Substitutions in a minibinder against a Bacillales deaminase

A histidine on one helix of the target, flanked by an arginine and a leucine, marks a site that extends across neighbouring strands to another helix. The target is a CMP/dCMP-type deaminase domain-containing protein from Bacillales, and the binder is a helical protein of 65 residues. All structures are modelled, and every binding outcome is a prediction drawn from them, not a measurement.

Target sequence: MDHRHWLQQAVQLAIDNVTRGHGGPFGAVVVREGEMIGQGVNESAQLHDPTAHAEIQAIRQACRHLATSTLDGAILYASGEPCPMCLAAAYWANIRAIYVACPKAEAVKIGYPDKLAAFFADLKKVPEARSIPVYTLMVDGYLEPFERWKKR

Starting binder: SRPEQVRLFSKAFTATAAFRRGDEAAYGEIERLYDRADPLTRETIRSFGHYNDRVEAALRRLARR

Predicted complex (target, then binder):
């Protein structure tokens, strides 16, 4: 099965999602050994869930059905370039490769906003100086969850 | 088994795409796959209708049986 076939399926999911008014112009399929094992579209608004991106939805569907948290050997086909959240999700799922139909630069050219530009700039700052500041307060027992996990 | 259920909804995904394009015979294939699917897999198959009115109508009809 060629990669263009699956990318076209992801693009069609994105088109249908926008046409029906369900959400953003994003679709994804997860394929392993030539079979679609998961698919998704952007449903952030519909589900009131800012993490409900097409890639997240597709990975969750595959993992749910296979009763596992890793998808060894699977390939993710995304209609648009994955954001950092979705890329990290693919790493956690042990996705073998990601194919993208529309690079972020192309979407920006046609007017789709680049909502995460500030995010990458923030990662260069010390945690407390970011737009979402991160503070560390090492409360009593902060290592105990890890000590208990290690003793399992 | 979970891999068998994944094969069922994978085939159903292909069949709903064919049905969407006008292949009426694909409806029988969707029906057979749906009838063999467990509740979780049926939920996934039904979700294929969220993207197309014709497919949604067919899947709603199957769900009501």
């Amino acid at each position: 099965m060629d990669h263009r076939h699956w990318l076209q399926q992801a693009v069609q999911l994105a088109i249908d999602n926008v046409t029906r008014g369900h959400g953003g112009p994003f679709g994804a399929v997860v394929v392993r050994e030539g079979e679609m094992i998961g698919q998704g579209v952007n449903e952030s608004a519909q589900l009131h869930d800012p993490t409900a991106h097409a890639e997240i939805q597709a990975i969750r569907q595959a993992c749910r059905h296979l009763a596992t948290s890793t998808l060894d050997g699977a390939i993710l086909y995304a209609s648009g370039e994955p954001c950092p959240m979705c890329l990290a999700a693919a790493y956690w799922a042990n996705i073998r490769a990601i194919y993208v139909a529309c690079p972020k630069a192309e979407a920006v050219k046609i007017g789709y906003p680049d909502k995460l530009a500030a995010f990458f700039a923030d990662l260069k700052k010390v945690p407390e100086a970011r737009s979402i500041p991160v503070y560390t307060l090492m409360v009593d027992g902060y290592l105990e969850p890890f000590e208990r996990w290690k003793k399992r | 088994s979970r891999p068998e259920q994944v094969r069922l909804f994978s085939k159903a995904f292909t069949a709903t795409a064919a049905f969407r394009r006008g292949d009426e015979a694909a409806y029988g294939e969707i029906e057979r796959l749906y009838d063999r699917a467990d509740p979780l897999t049926r939920e996934t198959i039904r979700s294929f209708g969220h993207y197309n009115d014709r497919v949604e109508a067919a899947l709603r009809r199957l769900a009501r049986r």

Each design modifies the working design, the best so far, and is compared with it. Substitutions are always in the binder and are kept only where stated.

Design 1. Under Arg2→Glu + Phe9→Gln + Glu43→Tyr + Glu56→Leu, predicted binding is worse. No reliable complex emerges. Gln9 replaces a ring packed against target Met36, Ile37 and His65, while Tyr43 and Leu56 cannot keep the salt bridges to target Arg64 and Arg20. Any of these could contribute.

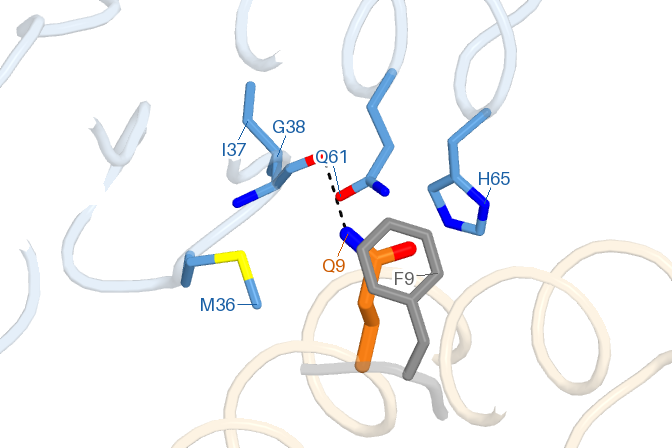
Phe9→Gln beside target Met36, Ile37 and His65, with the old side chain gray, the new one orange and target residues blue. These views use one predicted model apiece and draw its polar contacts as dashes; the discussion ignores those that don't recur across predictions.

Design 2. Arg2→Leu brings a large predicted gain in complex formation. In the N-terminal loop, the arginine hydrogen-bonds to the backbone of target His65; the leucine instead lies against target Glu35 and Ile37. Binder Arg7 and Ser10 gain polar bonds to Glu35, and Pro3 takes over from Val6 against target Leu66. This closer fit to the strand probably explains the gain. Leu2 is kept.

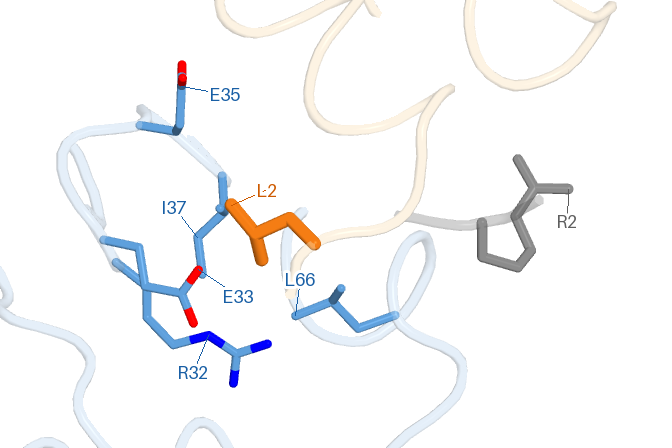
Arg2→Leu near target Glu35, Ile37 and Leu66, with the old binder overlaid on the new pose.

Design 3. With Leu40→Gln, binding is expected to stay about level. This helix 3 position loses contact with target Arg64 but still meets His65, suggesting that it tolerates a polar side chain. Leu40 stays.

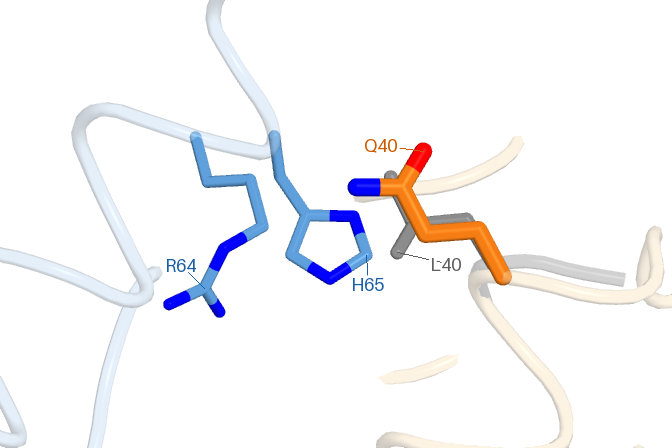
Leu40→Gln beside target Arg64 and His65.

Design 4. Phe9→Ile + Ser10→Phe + Phe48→Leu + Asp53→Trp is a large predicted regression. The model cannot place the binder confidently. Two rings that cover target Met36 become smaller, and the salt bridge from Asp53 to target Arg20 is given up. Phenylalanine also lacks the hydroxyl of Ser10, which bonds to target Glu35 and the Met36 backbone, and may crowd that strand.

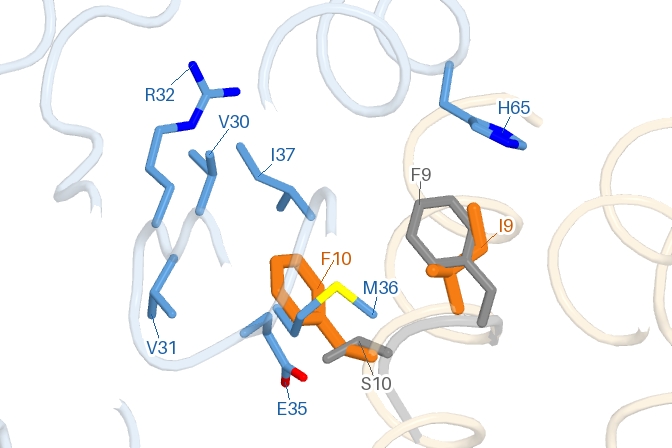
Ser10→Phe + Phe9→Ile near target Glu35, Met36 and Ile37, overlaid on the earlier pose.

Design 5. Between the working design and Val6→Ile, the better predicted binder is the working design. The larger helix 1 side chain retains target Ile37 and His65 and reaches Leu66, while binder Arg20 loses contact with target Gln12. These changes do not clearly explain the decline.

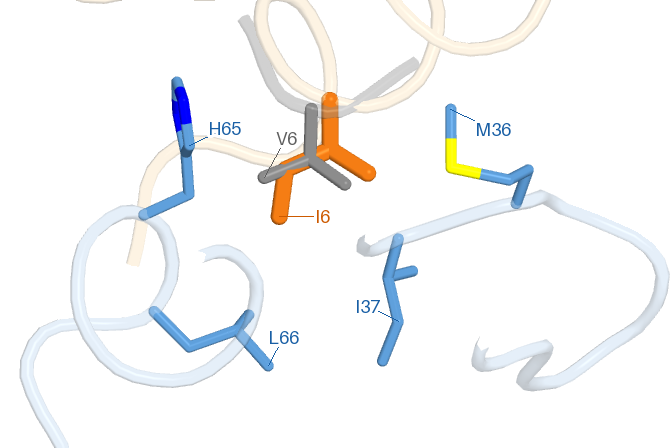
Val6→Ile among target Ile37, His65 and Leu66.

Design 6. If Gln5→Asn + Val6→Ile + Thr14→Ile + Thr44→Asn is introduced, predicted binding goes up. Ile14 gives helix 1 a new nonpolar contact with target Trp6, Ile6 again reaches Leu66, and Asn5 only grazes His65. On helix 3, Asn44 keeps the threonine's hydrogen bond to target His65 and adds packing, and binder Thr41 also bonds to that histidine. Binder Arg7 loses its salt bridge. Since Ile6 alone is unfavorable, the gain presumably depends on its companions. All four are kept.

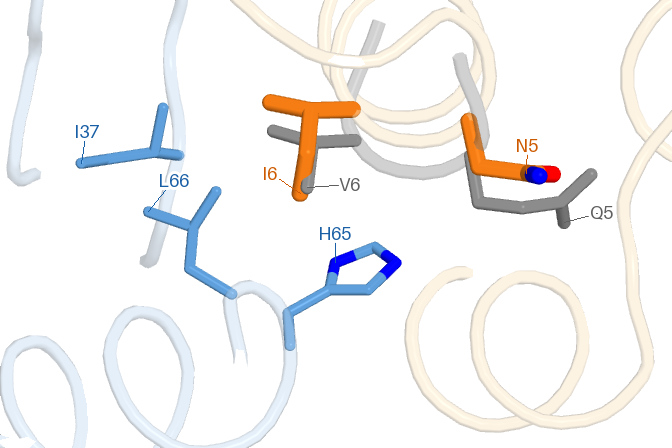
Val6→Ile + Gln5→Asn near target Ile37, His65 and Leu66.

Design 7. Under Ser1→Asn + Leu2→Tyr + Ser10→His + Thr41→Leu, predicted binding is much worse. The pose is uncertain. Leu41 cannot reproduce the threonine's hydrogen bond to target His65, and rings at positions 2 and 10 may be too bulky beside target Glu35.

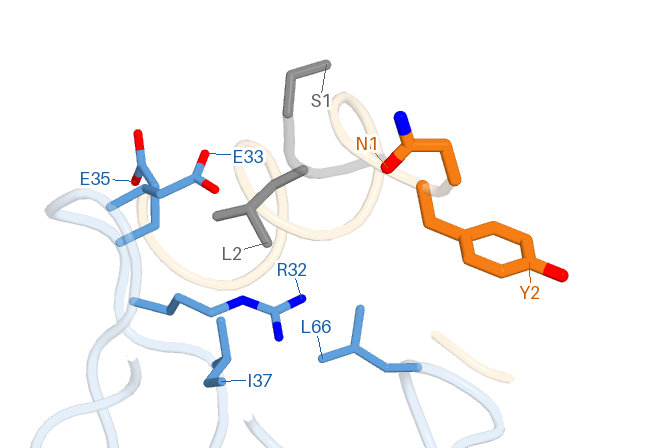
Leu2→Tyr + Ser1→Asn near target Arg32, Glu33 and Glu35, overlaid on the earlier pose.

Design 8. Leu2→Glu + Arg21→Glu + Gly28→Pro + His50→Arg yields a predicted gain. Glu2 still rests on target Glu35 and Ile37 and adds a salt bridge to Arg32. Arg50, on helix 3, keeps a backbone hydrogen bond to target Arg20, loses one to His22, and pairs with target Glu43. Glu21 only brushes the target, and Pro28 makes no steady contact. The new charge pairs are a plausible cause, though neither is tested alone. All four are kept.

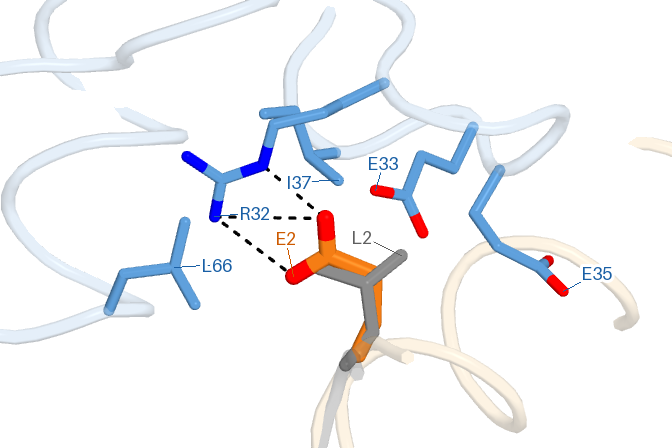
Leu2→Glu beside target Arg32, Glu35 and Ile37.

Design 9. Once Glu2→Gln + Phe13→Met + Ile14→Leu + Arg20→Glu is applied, binding is expected to fall sharply. No dependable pose is found. Position 2 loses the charge that pairs with target Arg32, and binder Glu20 puts an acid where arginine pairs with target Asp16. Methionine may also fill the space among target Trp6, Leu13, Val29 and Met36 less well than Phe13.

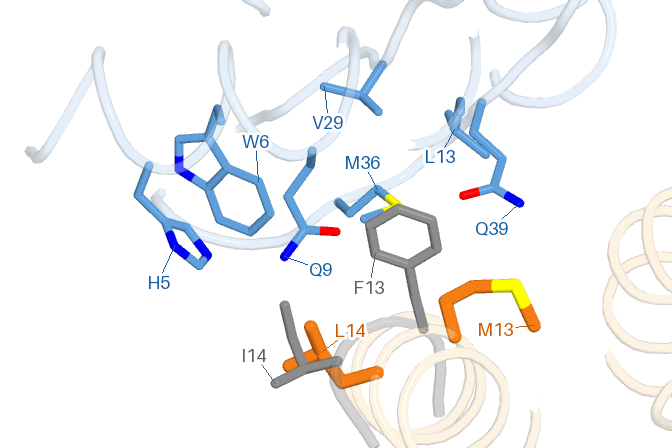
Phe13→Met + Ile14→Leu near target Trp6, Leu13, Val29 and Met36.

Design 10. Asp53→Glu makes essentially no predicted difference. The helix 4 aspartate forms a salt bridge with target Arg20, which the longer glutamate scarcely reaches. That bridge seems dispensable, perhaps because binder Glu56 pairs with the same arginine. Asp53 stays.

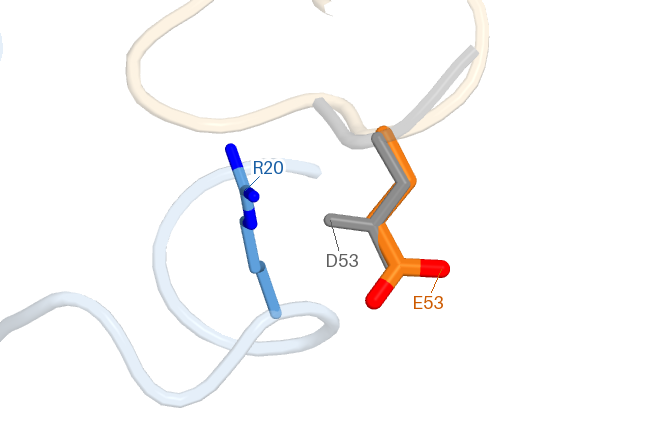
Asp53→Glu beside target Arg20.

Design 11. Of the working design and Asn44→Asp, the working design is predicted to bind far better. The variant has no trustworthy pose. Aspartate has nearly the shape of asparagine but carries a charge and cannot donate a hydrogen bond. Threonine and asparagine both bond to target His65 from here, so the position appears to need a neutral donor.

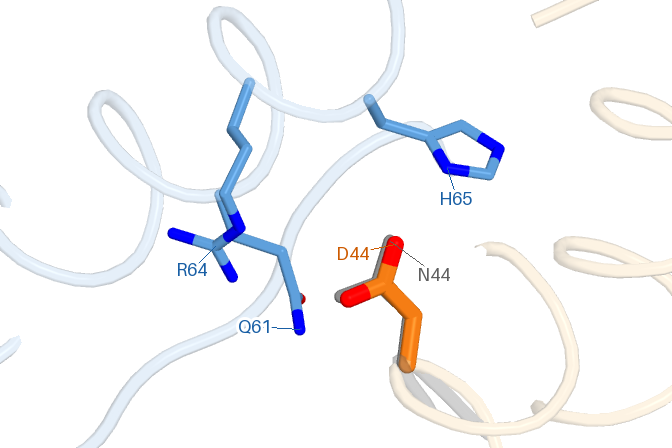
Asn44→Asp near target Gln61, Arg64 and His65.

Design 12. If Glu2→Gln + Phe9→Asn + Ile14→Val + Ser47→Asn is made, predicted binding drops steeply. The complex is poorly defined. Small, polar Asn9 is unlikely to cover target Met36 and Ile37 as the ring does, and Asn47 may disturb the serine's hydrogen bonds to target Gln39 and Gln61.

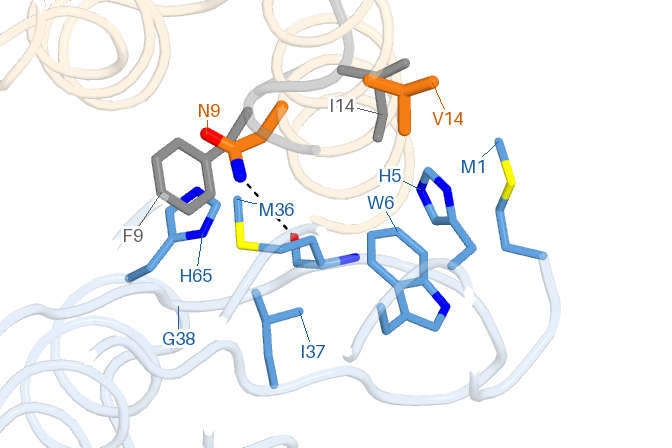
Phe9→Asn + Ile14→Val near target Trp6, Met36, Ile37 and His65.

Design 13. Under Ile6→Pro + Phe9→Tyr + Phe13→Gln + Glu56→Gln, predicted binding is far worse. No convincing placement results. Proline may distort helix 1, while Tyr9 and Gln13 bring polar groups to the largely nonpolar patch around target Met36.

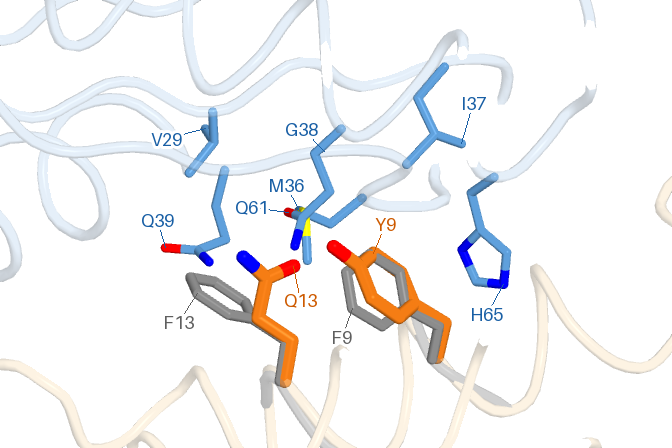
Phe13→Gln + Phe9→Tyr near target Val29, Met36 and His65, overlaid on the earlier pose.

Design 14. Glu2→Arg + Thr16→Ser + Glu21→Arg + Arg50→Leu causes a large predicted loss. The binder's position is unresolved. Positions 16 and 21 have little or no target contact, so the likelier causes are the forfeited salt bridges from positions 2 and 50 to target Arg32 and Glu43.

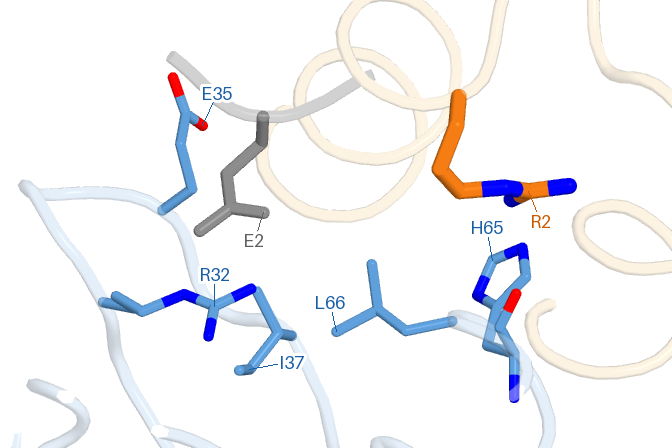
Glu2→Arg near target Arg32, Glu35 and Ile37, overlaid on the earlier pose.

Design 15. With Ile6→Arg + Phe9→Met + Tyr51→Phe + Asn52→Gly, binding is expected to decrease greatly. The model settles on no firm pose. Arg6 brings charge to a position lying against target Ile37 and Leu66, and position 9 loses its ring. In the loop after helix 3, Phe51 lacks the tyrosine hydroxyl that can bond to target Gln39.

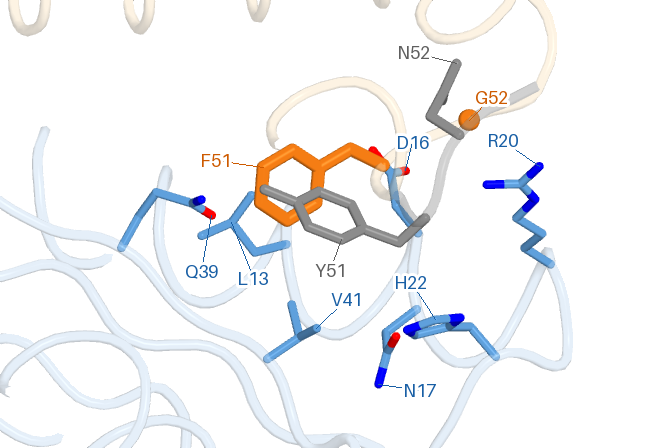
Tyr51→Phe + Asn52→Gly near target Asp16, Arg20 and Gln39, overlaid on the earlier pose.

Design 16. Arg7→Met + Glu21→Asp + Tyr51→Phe + Glu56→Lys marks a large predicted regression. Again the pose is unreliable. The Tyr51 hydroxyl is removed, Met7 takes a positive charge away from target Glu35, and Lys56 may repel target Arg20, the former partner of Glu56.

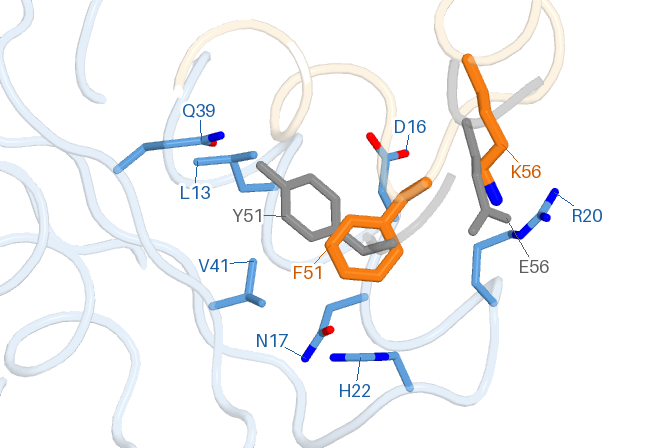
Tyr51→Phe + Glu56→Lys near target Leu13, Arg20 and Gln39.

Design 17. Between the working design and Ser10→Arg + Phe13→Met + Arg50→Gln + Asp53→Tyr, the prediction strongly favors the working design. No clear complex is obtained. Arginine may not fit where Ser10 meets the backbone of target Met36. The Phe13 ring also goes, as do the charges that pair with target Glu43 and Arg20.

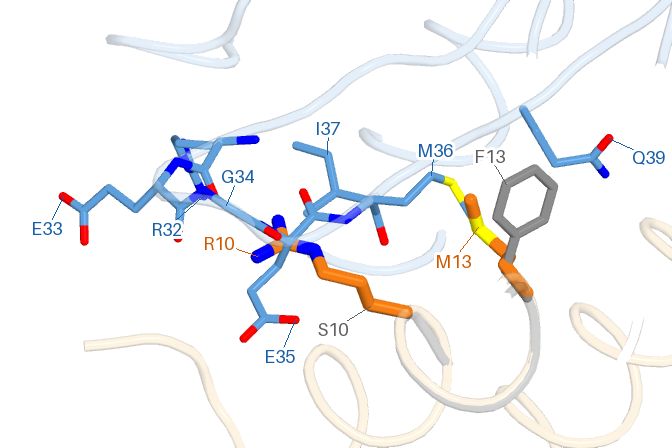
Phe13→Met + Ser10→Arg near target Glu35, Met36 and Gln39, overlaid on the earlier pose.

Design 18. If Pro3→Ala + Phe9→Leu + Phe13→Leu + Glu56→Phe is introduced, predicted binding goes down sharply. The arrangement of the chains is uncertain. Both leucines remain nonpolar, so ring size and shape may matter around target Met36. However, Pro3's contact with target Leu66 and Glu56's salt bridge are altered too.

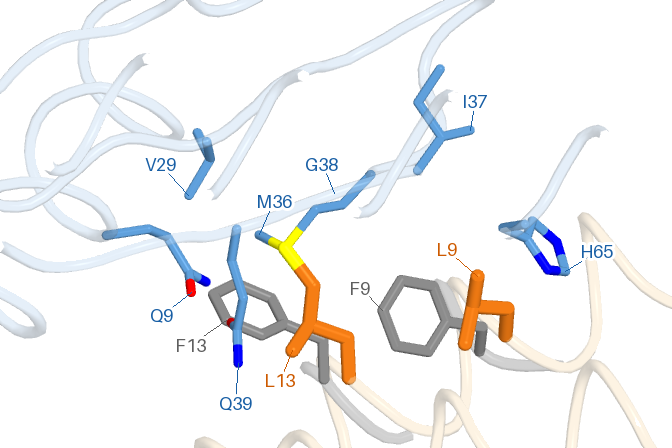
Phe13→Leu + Phe9→Leu near target Val29, Met36, Ile37 and His65.

Design 8 is the best overall, with a confidently modelled interface and predicted binding far better than the start. It carries Arg2→Glu + Gln5→Asn + Val6→Ile + Thr14→Ile + Arg21→Glu + Gly28→Pro + Thr44→Asn + His50→Arg.

Final binder: SEPENIRLFSKAFIATAAFREGDEAAYPEIERLYDRADPLTRENIRSFGRYNDRVEAALRRLARR

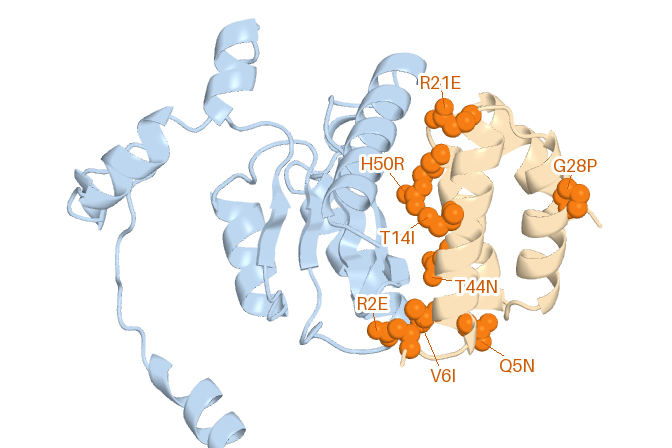
The final complex, with the target pale blue, the binder pale orange and side chains that differ from the start as orange spheres.

The predictions favor a nonpolar centre, with binder Phe9, Phe13 and Phe48 over target Met36, Ile6 against Ile37 and Leu66, and Ile14 against Trp6. Around it they favor neutral hydrogen-bonding side chains: binder Thr41 and Asn44 at target His65, a small Ser10 at Glu35 and Met36, and Ser47 and Tyr51 at Gln39. At the rim they favor complementary charges, with binder Glu2, Arg20, Arg50 and Glu56 facing target Arg32, Asp16, Glu43 and Arg20, respectively. Binder positions 40 and 53 each tolerate the one alternative tried.

The clearest single-residue lessons are that leucine is preferred to arginine at binder position 2 and that aspartate should be avoided at position 44. The predictions also disfavor replacing Phe9 or Phe13, enlarging Ser10, removing the Tyr51 hydroxyl and reversing the paired charges, although that evidence comes only from combined substitutions.